# Changing a minibinder against a YbjN domain-containing protein

Our target was a YbjN domain-containing protein from Methanocorpusculum sp.

Target sequence: MTETDMERIITTIRRYFDRKLKYEHRFDEKNQVIYFSVNPPICELHFTGTMLTVTGEIIPAMGADEKNIREAALYLAHLNNYLKYGNLTINGEGCVAIVVHQNCRGMQDIPEEIIEDICQFMQATFFQFSGSIHDIILGFSDASAEIAQLKERENGQQE

Starting binder: MEEFEKDLEKLLEQQRRAEEKVSPEDLIYGVAIFMVRFLRRIAKKNGEDEEGVEIVDELEEAVWEKYFEEKFEEKGKKADEEDKDEDD

Predicted structure:
């Protein structure tokens, strides 16, 4: 996979975003990073080697209590068992993100269906889990309570 | 009420300690999203119907959209400054 192939893939992605996204994307040409939004989350897209890395922001660093960051980490570890691909991440400052790595080795260009699937995954994951993650980070809930809630939905109890 | 004030005080104190590391936009987001998530919990606790909770959810979407606009404006300013501020 050449640098020209990576530039072609970036061009295809930018063209897709120009046609499909509600908000205009931004392109850092020097670093070859695309910033875009699937309303929500806001996302970054760039190559790491031959891997296309897409990161969607759930929670920025906003001064969360360290205890709540640890609770969120426990919840995220549990949630990662449910994801088909990609991962939820949290750092020591409480930044929570959705990360997808798309292998592009050997590609000369990228099918738009792959871009569409990544965008849909970002949006679906955000809508499904963002509320619970925010509630834990803010101290309104904890990992145990949110995991219990997931298990109730999974069991489908209606009584 | 006392739990709300305690939780808010904790958030604000942590934000004060982190002020050098956290952008003003992110601090404002933290306070805004705290208020929205709290209102949502009150609405559900008071037995509000789906309409009441939907109003709070619309407010949350507005908070996210505002945050997106500010972040994208910041990203655009950074790119422009790199082009404009080249020294001879």

Every structure and binding effect here was computed, and only experiments could confirm them.

## Q14M

When Q14M was applied to the binder, predicted binding went up, giving us a new baseline. In helix 1, glutamine had rested against the target's G63 and D65. Methionine kept G63 and reached L138, probably a better partner for a greasy side chain. Nearby, the binder's R17 gained a hydrogen bond to the target's G63 backbone, though several other polar contacts disappeared.

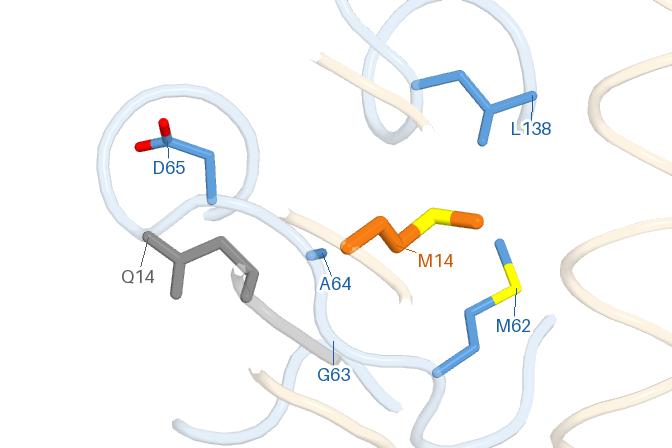
Q14M near target M62 to D65 and L138, with the old side chain gray, the new one orange and target residues blue. Each close-up shows one of several predicted models, with close polar atoms joined by dashes; the text follows the consensus of the predictions, so the two can differ.

## R17K

R17K likely disfavored complex formation, so the baseline stood. Arginine in helix 1 had hydrogen-bonded to the target's G63 backbone and lain against D65, whereas lysine held no lasting contact. Charge alone apparently could not replace arginine's reach and broad tip.

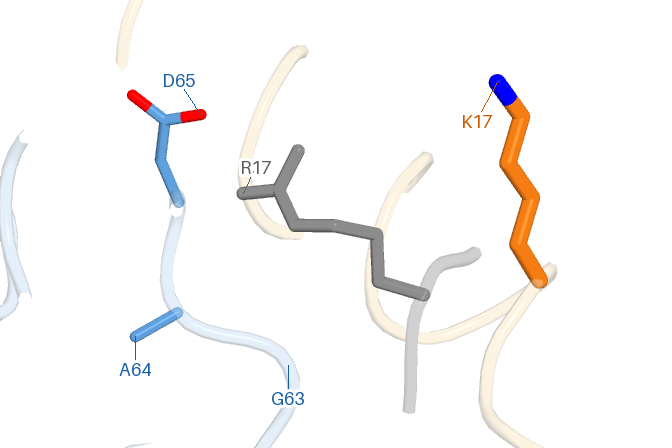
R17K near target G63, A64 and D65.

## F38L

For the F38L mutant, predicted binding strength grew, and it became the baseline. Both side chains met the target's F140 from helix 2, and the binder's Y67 gained contact with target P60. Leucine may simply have fitted better, but the contacts did not settle why.

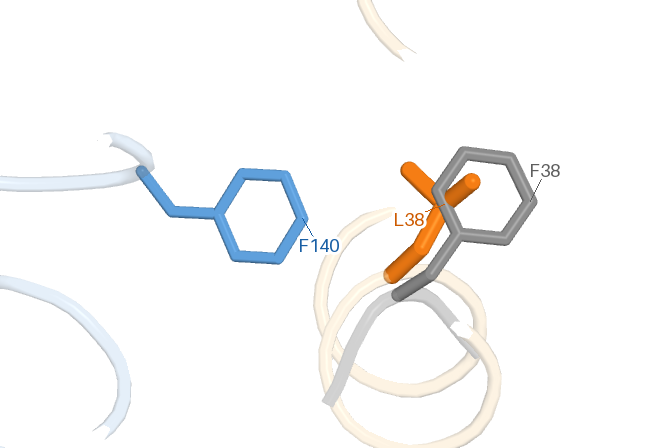
F38L beside target F140.

## D83I

Carrying D83I, the binder was expected to attach about as firmly as before, and we kept the baseline. Neither residue at this loop position engaged the target steadily.

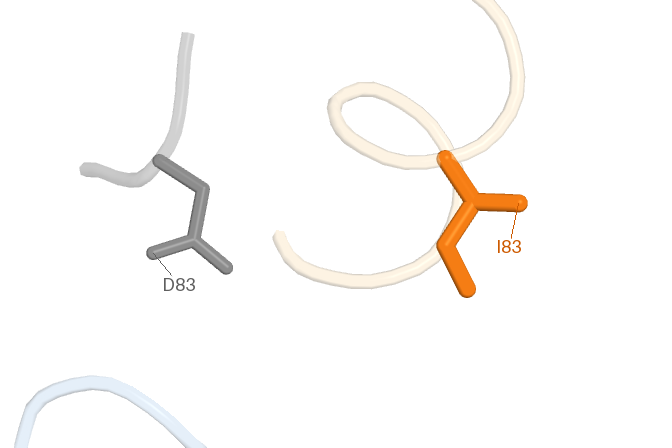
D83I, with the old binder laid onto the new pose and no target residue close enough to draw.

## I33D

The computed effect of I33D was a large decrease in binding, and the change was dropped. Isoleucine in helix 2 had nestled against the target's M62 and H134; aspartate kept only H134. The binder's R37 also lost its salt bridge to target D135. A charge was probably costly in this largely nonpolar patch.

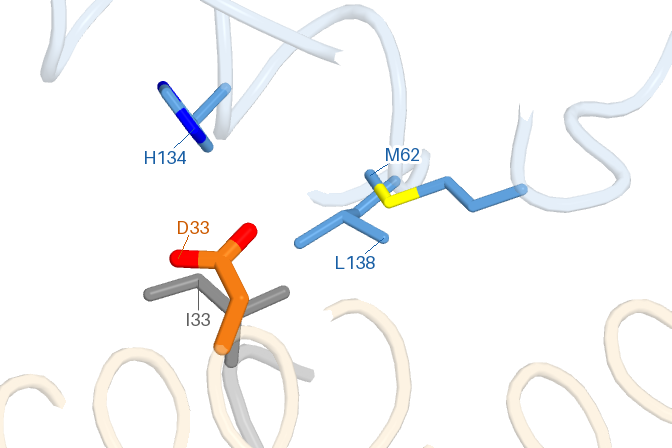
I33D near target M62, H134 and L138.

## D7K, R41W, W64I and F68E

With D7K, R41W, W64I and F68E applied together, predicted binding rose, and all four entered the baseline. Lysine in helix 1 settled against the target's F140, which aspartate had only grazed, and tryptophan took over arginine's contact with that ring.

In helix 3, isoleucine kept target F126 and added P40. Glutamate retained phenylalanine's contact with target I42, added P40 and P41, and hydrogen-bonded to S37 and the I42 backbone. That stretch plausibly welcomed a hydrogen-bond acceptor, but we could not credit any one change.

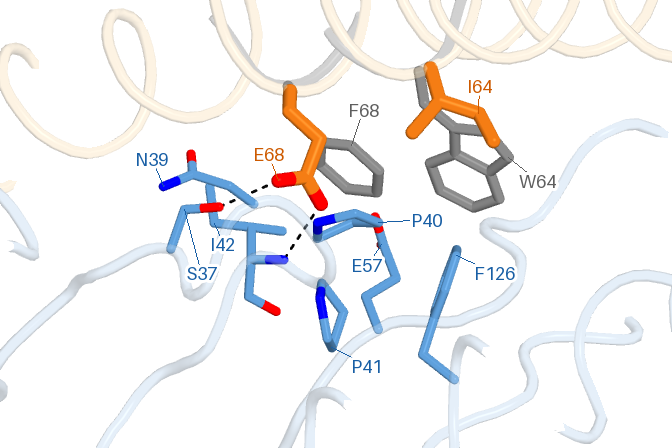
F68E and W64I near target S37, N39 to I42, E57 and F126.

## D26M

D26M was predicted to disfavor the complex, leaving the baseline in place. Both residues touched the target's P60 from helix 2, and the binder's K71 even gained a salt bridge to target E57. The contacts left this decline unexplained.

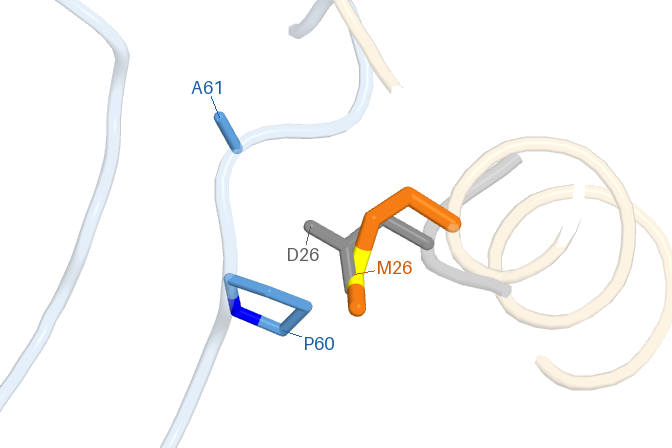
D26M beside target P60 and A61.

## F34V, I64P, E68F and K71N

For the mutant combining F34V, I64P, E68F and K71N, predicted binding shrank sharply, and we set it aside. No reliable pose emerged, so the new contacts were unknown. The binder's F34 had covered target L138 and F140, while I64, E68 and K71 had held the region around target P40 and I42. Proline may have disrupted helix 3, though no change was tested alone.

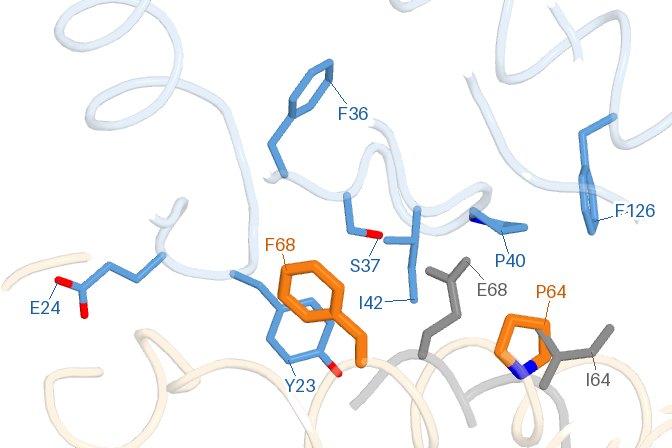
E68F and I64P near target Y23, E24, F36, S37, P40, I42 and F126.

## R17W, V22A, K75R and E81L

Carrying R17W, V22A, K75R and E81L, the binder was expected to hold less firmly, so none was retained. Tryptophan lay along target A61 to G63 but lacked arginine's backbone hydrogen bond, and the shorter alanine in the loop lost target A61. Either loss could have mattered. Arginine at binder position 75 preserved the salt bridge to target E44, and position 81 remained unengaged.

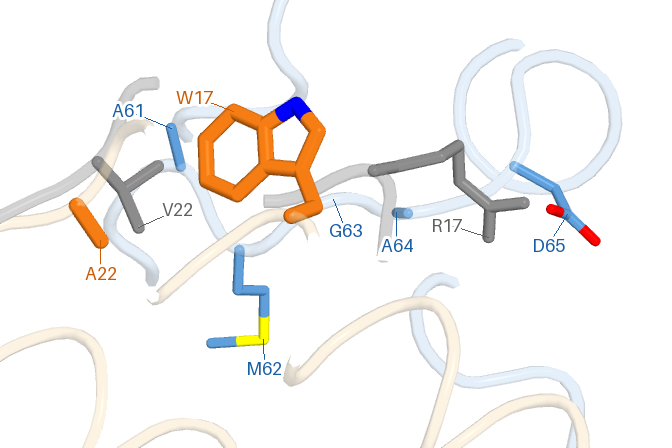
R17W and V22A near target A61 to D65.

## I64E, Y67N, F72Y and A79R

The predicted result of I64E, Y67N, F72Y and A79R was a steep fall in binding, and the baseline stayed. The complex could not be modelled with confidence. All four sat in helix 3, where I64 had met target P40 and F126, Y67 had hydrogen-bonded to target E57, F72 had spanned a patch including target Y35 and F36, and A79 had touched target D28. Making so much of this face more polar may have been too disruptive.

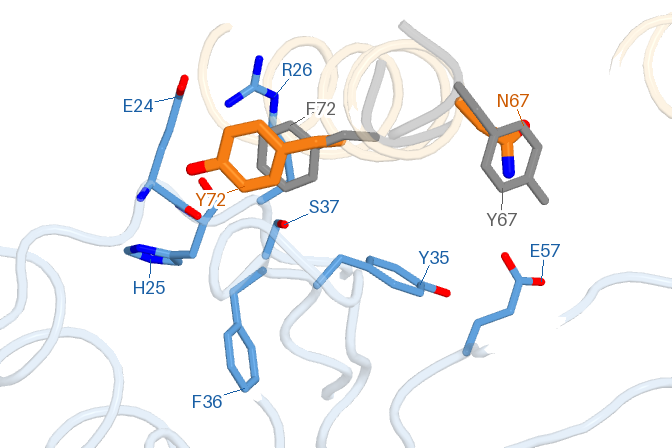
F72Y and Y67N, with the mutant laid onto the earlier pose, near target E24 to R26, Y35 to S37 and E57.

## V22L, G30L, I33L and D49P

When V22L, G30L, I33L and D49P went in, predicted binding went down, and we kept the baseline. L22 only brushed target A61, which valine had contacted properly. L30 pressed on target M62, which glycine had merely skimmed, while L33 traded M62 for L138. Loop position 49 stayed out of contact. The binder's A18 also lost target M62, suggesting crowding there, though the cause was not isolated.

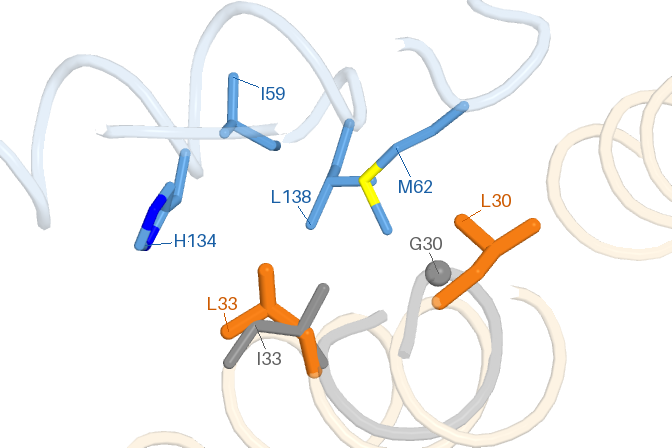
I33L and G30L near target I59, M62, H134 and L138.

## G76V

G76V likely left complex formation about the same and was not adopted. Valine in helix 3 leaned on the target's R26, which glycine had hardly reached, but the added contact brought no clear predicted benefit.

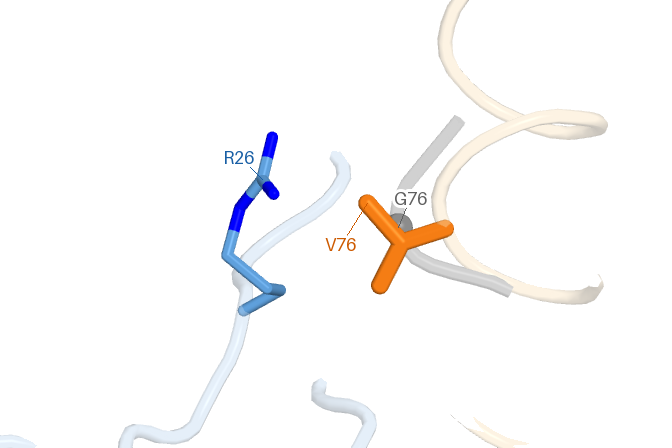
G76V beside target R26.

## E81D

For the E81D mutant, predicted binding strength persisted, as did the baseline. The change shortened an acidic loop residue that had no stable target contact before or after.

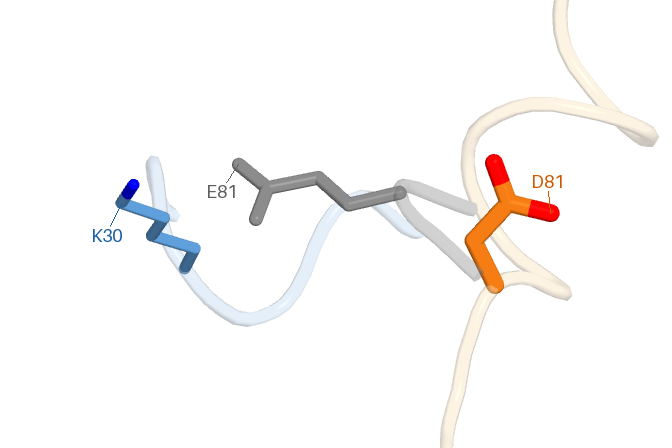
E81D near target K30.

## Y29V

Carrying Y29V, the binder was predicted to attach far less firmly, so tyrosine stayed. From helix 2, it had covered the target's P60 and M62 and hydrogen-bonded to H134. Valine kept only P60, and the binder's Y67 lost its hydrogen bond to target E57. The site seemed to need tyrosine's reach and perhaps its hydroxyl.

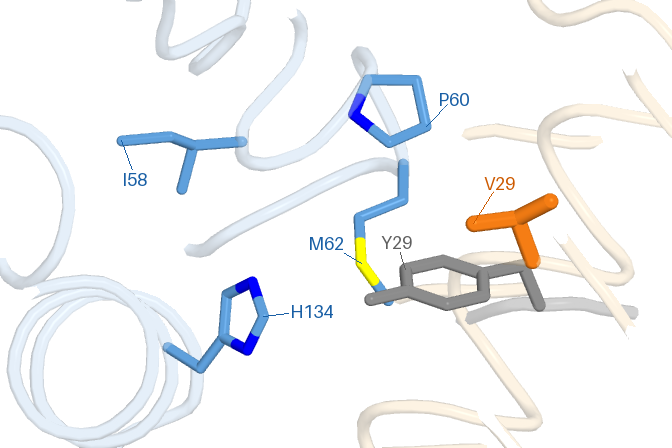
Y29V near target I58, P60, M62 and H134.

## R37F

The computed effect of R37F on binding was essentially nil, and the baseline held. In helix 2, phenylalanine gave up arginine's salt bridge to target D135 but lay against G131, H134, D135, L138 and F140. Broader packing may have offset the lost charge pair.

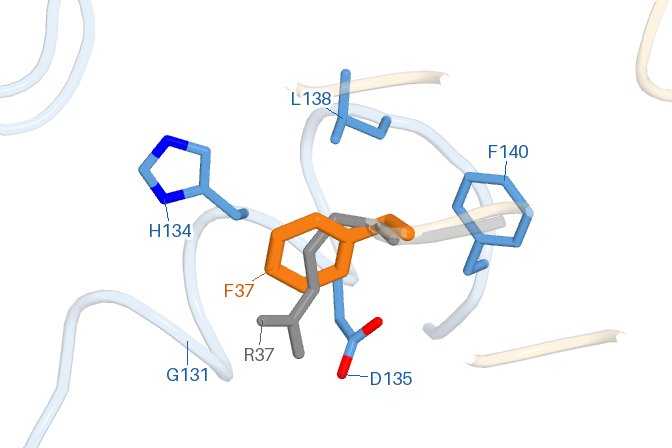
R37F near target G131, H134, D135, L138 and F140.

## The final binder

The best design carried D7K, Q14M, F38L, R41W, W64I and F68E. Its predicted binding was far better than the start's, with a confidently modelled interface.

Final sequence: MEEFEKKLEKLLEMQRRAEEKVSPEDLIYGVAIFMVRLLRWIAKKNGEDEEGVEIVDELEEAVIEKYEEEKFEEKGKKADEEDKDEDD

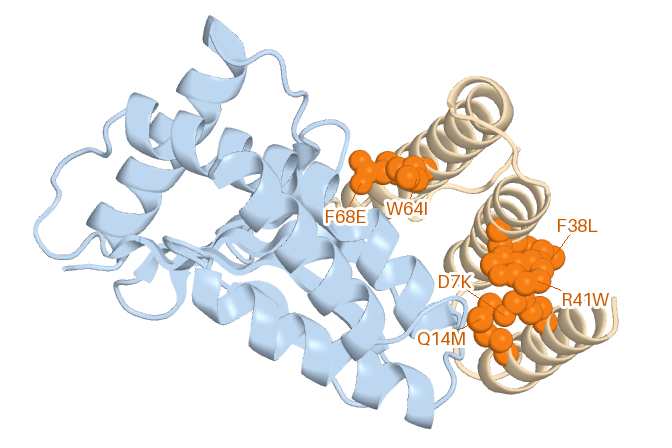
The final complex, target pale blue and binder pale orange, with side chains that differ from the start as orange spheres.

So what did this target want? Around its M62 and H134, the predictions favored the binder's Y29 and a nonpolar I33, with R17 bonding to the target's G63 backbone. Around target L138 and F140, they favored hydrophobic cover from M14, F34, L38 and W41, while position 37 accepted arginine or phenylalanine. Along helix 3, the favored design paired nonpolar I64 and F72 with hydrogen-bonding Y67 and E68 and a positive charge facing target E44, though these were tested only in groups.

The predictions argued against aspartate at binder position 33, a small residue at 29, lysine at 17, methionine at 26 and, less certainly, proline or sweeping polar changes in helix 3. Changes at 76, 81 and 83 offered no clear predicted gain.